# A nanobody against a Hymenobacter DUF4258 protein

The surface covered by this nanobody ran across strands, loops and a helical patch of its target, a DUF4258 domain-containing protein from Hymenobacter. Every structure and binding outcome described here came from a model's prediction, and none was measured.

The target sequence: MFNCRSVEVKAHAAQRMYERDISRAEVEFVLLNGQVIIEYLNDEPLPSFLLLAFPHGRPIHLLVGHDASTHHCALITVYQPDPKIWSDDFTKKLSSL

The starting nanobody: QVQLQESGGGLVQAGGSLRLSCAASGSTFSPPLMGWYRQAPGKEREFVATIDFDGFTLYADSVKGRFTISRDNAKNTVYLQMNSLKPEDTAVYYCAVSYDLNAGGDSDIDYWGQGTQVTVSS

Here is the predicted structure of the unmutated complex.
Amino acid sequence: MFNCRSVEVKAHAAQRMYERDISRAEVEFVLLNGQVIIEYLNDEPLPSFLLLAFPHGRPIHLLVGHDASTHHCALITVYQPDPKIWSDDFTKKLSSL
Amino acid sequence: QVQLQESGGGLVQAGGSLRLSCAASGSTFSPPLMGWYRQAPGKEREFVATIDFDGFTLYADSVKGRFTISRDNAKNTVYLQMNSLKPEDTAVYYCAVSYDLNAGGDSDIDYWGQGTQVTVSS
């Protein structure tokens, strides 16, 4: 669970929420309950983290940039993982298409 | 907002090589996914290769072993080294960027380049 003192929803994430009917409540659920499945510690301008949770039983990936000094969270994108790309539990990328 | 600048296309004989490049600008985060798609005349655009910012790669079966995707995160630039080219590889090649880590479908691509023509003569 991320300690977010502030949350900025980047324009791309907001657009994906609209296009895919992903609610604010579902995004908050993923932030609070999500498992970090991938860490991108070298991402810029902030390290980013891919979170997985199952609000309402559907898989959602949320990519979050995190500033550890301020606890600012930047929501970069949100989507339902494609079972052709991800393992059955949605935690690992498949090695081929 | 993100702008993609492609280069490196051209005419080449079968068995030859080309290297495509594409620089992304205007993003506040490194694009999680960069890649290449291609479209031959009269056909649907198809997935070629993607690479995430950690270096994880995916390839279409038709290009495995012949094409190599790479990226330079400091420059937000993706490259496609195309070896052992075949006439079937003739297409417009599009640079693609996604903030989603779902590769292989063009509905998940956020930004497309203008395309660069690759023509492989027999």
């Amino acid at each position: 669970m991320f300690n977010c003192r502030s949350v900025e929803v980047k324009a791309h994430a907001a657009q994906r929420m609209y296009e895919r009917d992903i609610s604010r409540a579902e995004v908050e659920f993923v932030l609070l309950n999500g498992q970090v499945i991938i860490e991108y510690l070298n991402d810029e301008p902030l390290p980013s983290f891919l979170l997985l949770a199952f609000p309402h039983g559907r898989p959602i990936h949320l990519l979050v940039g995190h500033d550890a000094s301020t606890h600012h969270c930047a929501l970069i994108t949100v989507y339902q993982p494609d079972p052709k790309i991800w393992s059955d539990d949605f935690t690992k990328k498949l090695s081929s298409l | 907002q993100v702008q993609l600048q492609e280069s490196g296309g051209g005419l080449v004989q079968a068995g030859g090589s080309l290297r495509l490049s594409c620089a992304a600008s205007g993003s506040t985060f490194s694009p999680p996914l960069m890649g290449w798609y291609r479209q031959a005349p009269g056909k649907e655009r198809e997935f070629v290769a993607t690479i995430d910012f950690d270096g994880f790669t995916l390839y279409a079966d038709s290009v495995k072993g012949r094409f190599t995707i790479s990226r330079d995160n400091a420059k937000n630039t993706v490259y496609l080294q195309m070896n052992s080219l075949k006439p079937e590889d003739t297409a417009v090649y599009y640079c693609a960027v996604s903030y989603d880590l779902n590769a292989g479908g063009d509905s998940d691509i956020d930004y497309w380049g203008q395309g660069t023509q690759v023509t492989v003569s027999s």

Residues were numbered sequentially along each chain, without an antibody numbering scheme. Each trial made substitutions in the reference, meaning the best binder so far, and was judged against it.

## Contacts from the three CDRs

In the first trial, the F56Q+A103E+S107D variant was predicted to engage the target less strongly than the starting design. In CDR2, F56 had rested against the target's K93, L94 and S95, whereas glutamine reached only K93. The binder's E103 gained a salt bridge to K93, and D107 found no steady partner. Perhaps the new charge pair could not repay the lost aromatic surface.

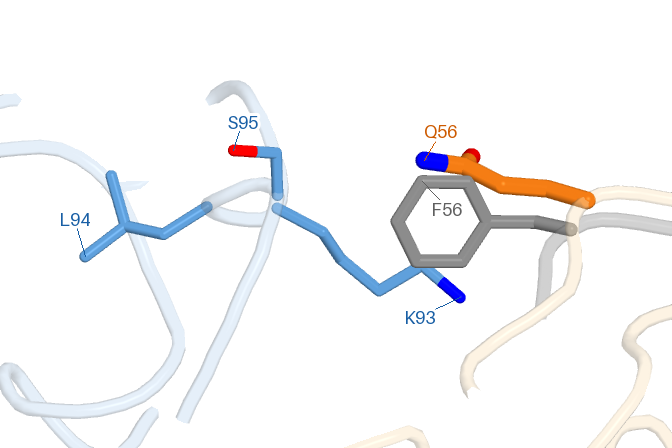
F56Q beside target K93, L94 and S95, with the old side chain gray, the new one orange and target residues blue. Dashes in these pictures mark polar contacts in a single prediction; the discussion ignores those that don't recur across predictions.

For F29N+F53D+Y99R, the takeaway was that predicted binding deteriorated sharply. The binder's F29 had nestled among target E44, P45, L46, G65, A74 and I76, while F53 met Y40 and D43, and Y99 met H12, I76 and T77. With all three rings replaced by polar groups, the model could not place the binder reliably, so no single loss could be blamed.

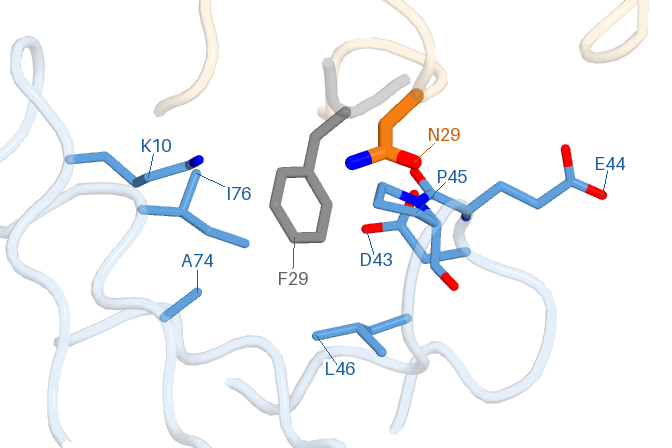
F29N, laid onto the earlier design's pose, near target E44, P45, L46, A74 and I76.

With P32K+L58Y+D110N, the binder's modelled hold tightened, and this became the reference. In CDR1, lysine kept proline's contact with target L63, added Y40 and formed a salt bridge with D43. In CDR2, position 58 traded target S96 for I85. In CDR3, N110 still hydrogen-bonded to target H12 but gave up the salt bridge to R16. The gains plausibly outweighed that loss.

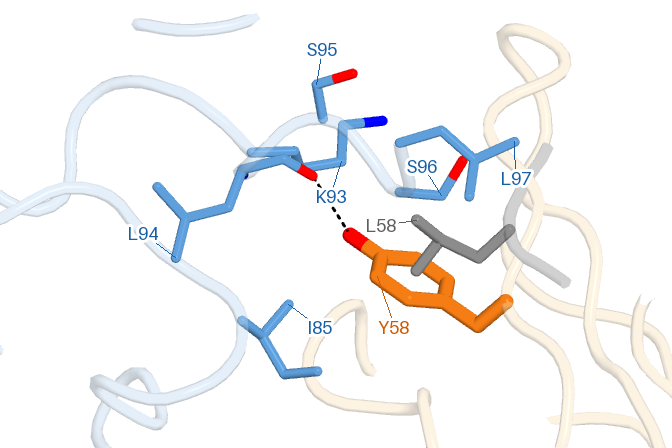
L58Y near target I85, S96 and L97.

The F53Y+N102D variant came out as the stronger predicted binder and took over as reference. The binder's Y53 lay against target Y40, as phenylalanine had. In CDR3, D102 kept asparagine's hydrogen bonds to target W86 and the D82 backbone, lost the one to Q80, and shifted its packing from P81 and D82 toward I85 and W86. Either substitution could have supplied the gain.

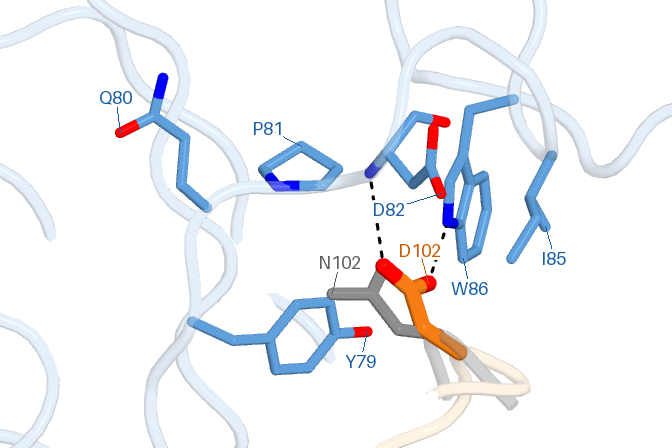
N102D among target Y79, P81, D82, I85 and W86.

## The charged contacts

K32Y+D52W+S107D seemed, in the model, to diminish affinity greatly, leaving no trustworthy pose. The binder's K32 and D52 had formed salt bridges with target D43 and K93, while S107 had only grazed R16. Bulky neutral rings could make neither charge pair, a likely cause of the drop.

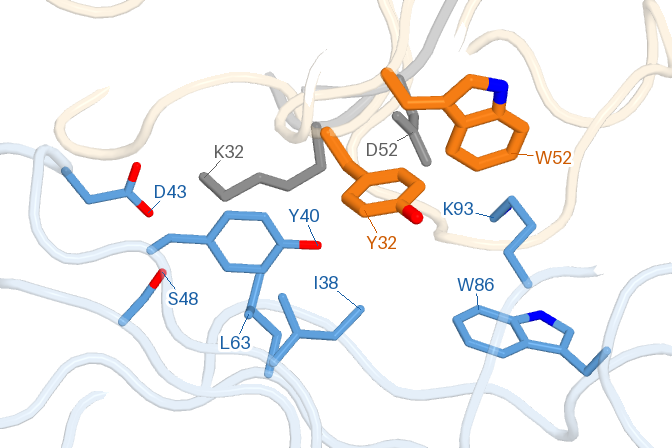
K32Y and D52W near target Y40, D43, L63 and K93.

The D100W+I109W+Y111A variant was predicted to engage the target far less strongly than the reference. In CDR3, D100 had paired with target R16 and R20, I109 had brushed R16, and Y111 had hydrogen-bonded to H12. No dependable pose emerged, though two tryptophans may have crowded this polar helical patch.

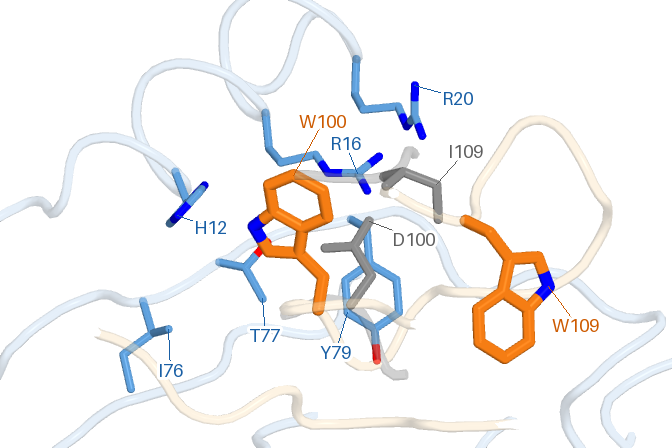
D100W and I109W near target H12, R16, R20 and Y79.

The takeaway for D52V+D102T+Y111F was a steep fall in computed binding. Each substitution altered a polar contact: the binder's D52 with target K93, D102 with W86 and the D82 backbone, and Y111 with H12. The variant's placement was too uncertain to show which mattered.

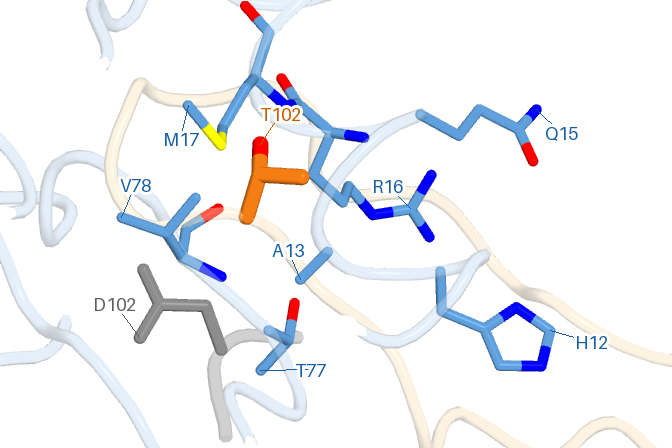
D102T, laid onto the earlier design's pose, with target H12, R16 and T77 among the residues drawn.

With K32P+Y58L+N110D, which restored three starting residues, the predicted hold loosened greatly. The binder's D110 regained its salt bridge with target R16, but P32 lost D43 and Y40 and scarcely reached L63. Position 58 touched the target only lightly with either residue, so losing the lysine was the likeliest explanation.

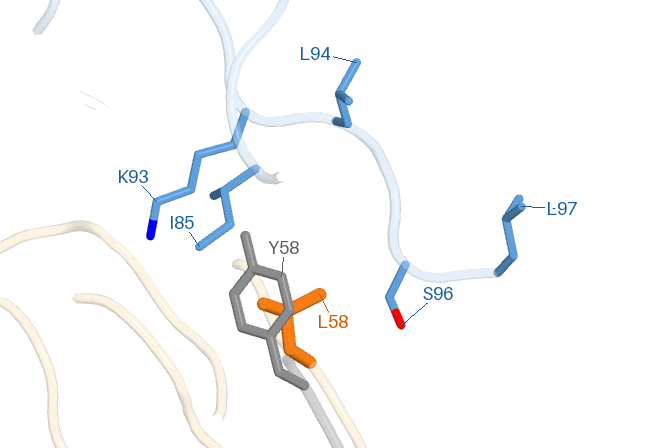
Y58L near target I85, L94, S96 and L97.

## CDR3 and the target's strands

The L101V+G104V+N110D variant was computed to be the stronger binder and became the reference. The binder's V101 kept leucine's contact with target W86 and its backbone hydrogen bond to K93, and added L50, suggesting that a compact hydrophobic group fitted well. V104 just brushed target I85, and D110 again paired with R16. Having now appeared in both a loss and a gain, N110D evidently did not decide the outcome alone.

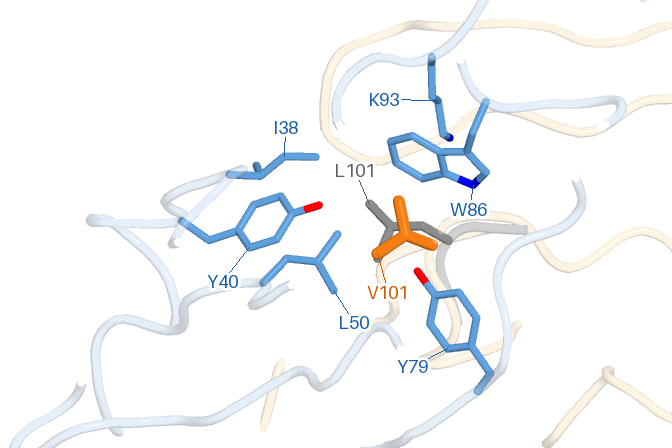
L101V near target L50, W86 and K93.

D100Q seemed to enhance predicted affinity, and it was carried forward. Aspartate had made a salt bridge with target R20 and a hydrogen bond to T77. Glutamine hydrogen-bonded to R20 instead and stayed against Y79, while the binder's V101 gained a backbone hydrogen bond to Y79. The binder's D108 also lost its salt bridge to R20, so a better-seated loop may have been worth more than those charge pairs.

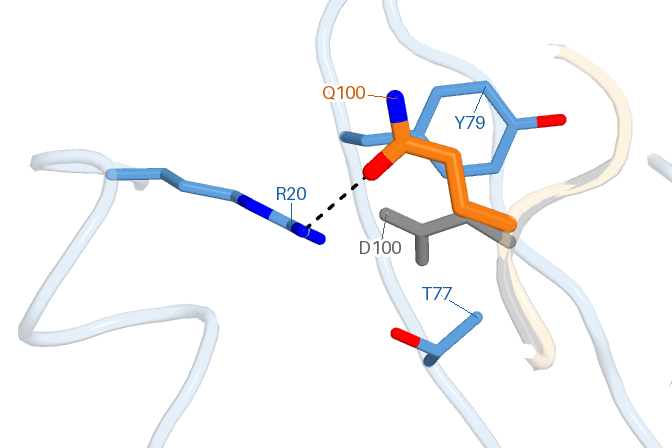
D100Q beside target R20, T77 and Y79.

The T28S+Y58I+V101R variant engaged the target far less strongly in the prediction. Position 28 remained marginal. The binder's Y58 had by now settled against target I85, S96 and L97 and hydrogen-bonded to the L94 backbone, whereas isoleucine only skimmed I85. R101 reached target I38 and Y40 but left L50 and W86 and brought positive charge close to K93. Both the lost packing and the repulsion could have hurt.

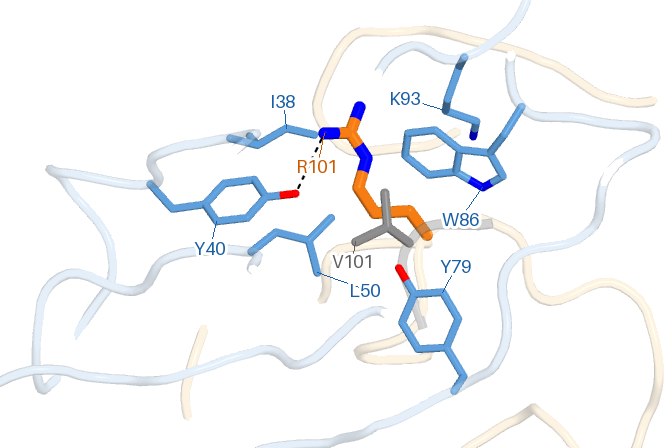
V101R among target I38, Y40, L50, W86 and K93.

For D54N+Y99W+G105L, the takeaway was improved predicted binding, giving a new reference. Tryptophan kept tyrosine's contacts with target I76 and T77 and extended to L63. The binder's position 54 stayed at the fringe of target I38 and Y40, and L105 had no stable contact. The larger ring was the most plausible contributor, although it was never tested alone.

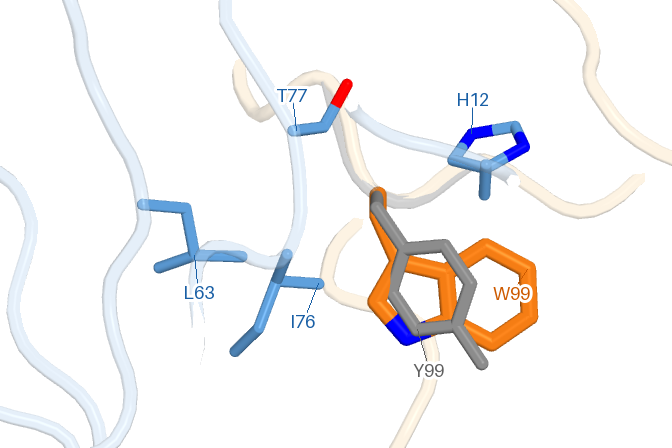
Y99W near target L63, I76 and T77.

## The target's loop around W86

With D102S, the modelled hold loosened greatly. Aspartate had sat against target Y79, I85 and W86, hydrogen-bonding to W86 and the D82 backbone. Serine lost all of this and lay against target K93 instead, probably because it was too short to span the site.

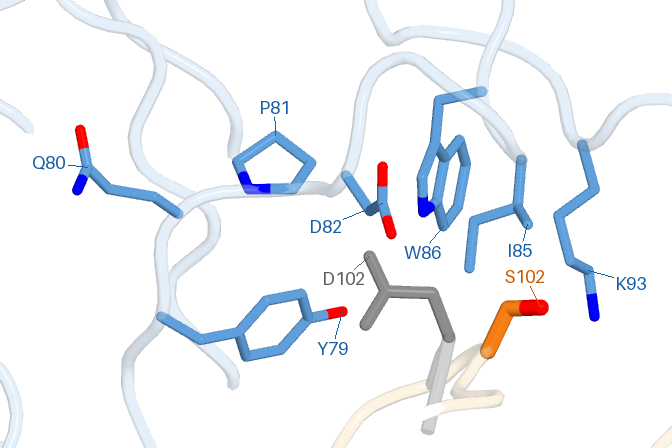
D102S near target Y79, D82, I85, W86 and K93.

The D102E variant, built from the same reference, was a much weaker predicted binder. Glutamate kept the charge and both hydrogen bonds, and even added contact with target P81 and D82. Apart from the binder's F47 slipping off target L97, the contacts offered little explanation. The extra methylene may have strained a site sensitive to length.

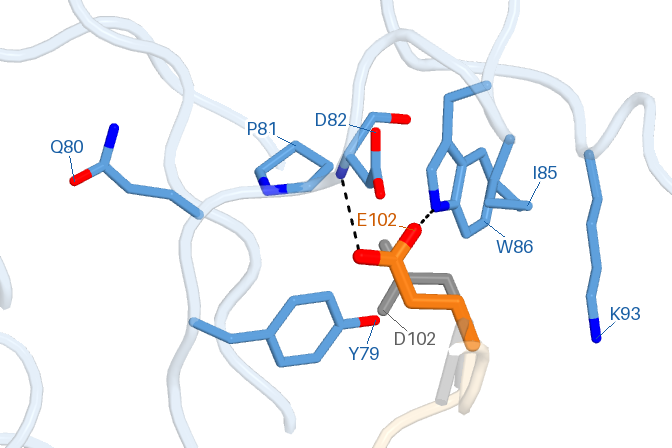
D102E among target Y79, P81, D82, I85 and W86.

## The target's loop from Y40 to P45

T28K seemed to leave predicted affinity about intact, and the reference stayed. In CDR1, threonine had only skirted target K10, E44 and P45. Lysine leaned on P45 but brought its charge near K10, and these effects may have cancelled.

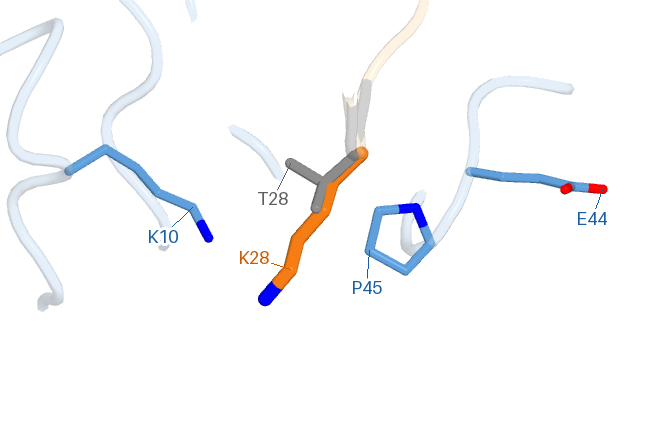
T28K near target K10, E44 and P45.

The Y53I variant was predicted to engage the target much less strongly than the reference. Isoleucine still touched target Y40, while elsewhere the binder's F29 lost target A74 and its F47 lost L97. Those shifts hardly explained so large a drop, but a flat ring may have suited Y40 better than a branched chain.

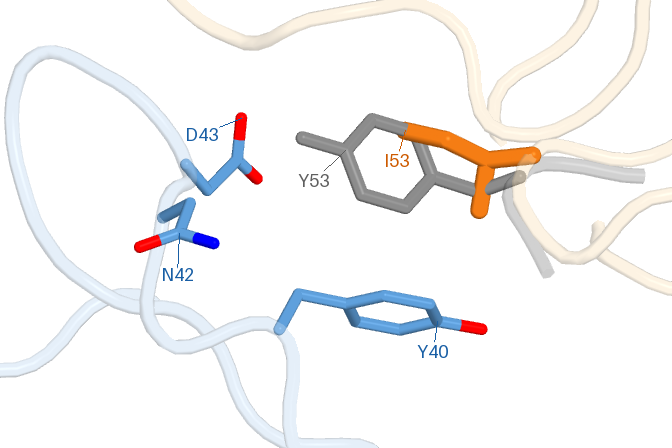
Y53I beside target Y40, N42 and D43.

## What this target wanted

The best design was the one that emerged from D54N+Y99W+G105L. It had a confidently modelled interface and was predicted to bind far better than the start, carrying P32K+F53Y+D54N+L58Y+Y99W+D100Q+L101V+N102D+G104V+G105L.

Its sequence: QVQLQESGGGLVQAGGSLRLSCAASGSTFSPKLMGWYRQAPGKEREFVATIDYNGFTYYADSVKGRFTISRDNAKNTVYLQMNSLKPEDTAVYYCAVSWQVDAVLDSDIDYWGQGTQVTVSS

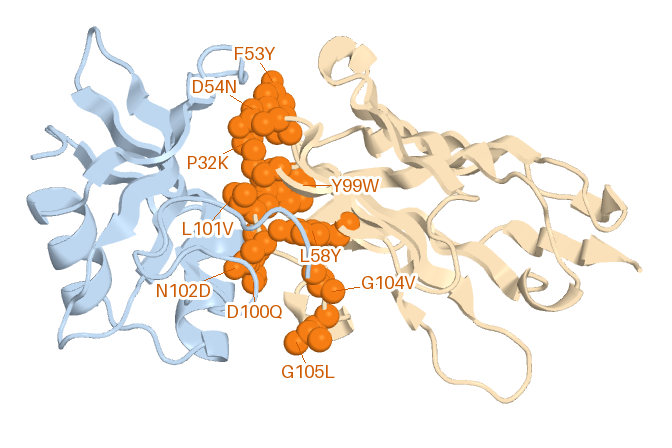
The whole final complex, with the target pale blue, the binder pale orange and side chains that differ from the start as orange spheres.

The predictions favored aromatic binder residues at the main packing sites: F29 between the target's E44–L46 loop and I76, Y53 against Y40, F56 against K93, Y58 against I85, S96 and L97, and W99 across L63, I76 and T77. A compact V101 suited target L50 and W86. The favored designs also paired binder K32 with target D43, D52 with K93, and D110 with H12 and R16. Much of this evidence came from grouped substitutions.

Single substitutions gave the firmest lessons. The predictions preferred neutral glutamine to aspartate at binder position 100, facing target R20, and aspartate to serine or glutamate at 102, beside target W86. They also preferred tyrosine to isoleucine at 53, while peripheral position 28 tolerated lysine. They argued against stripping away the aromatic rings, replacing the charges at 32 and 52 with bulk, crowding the target's helical patch, or placing arginine at 101 beside the target's K93.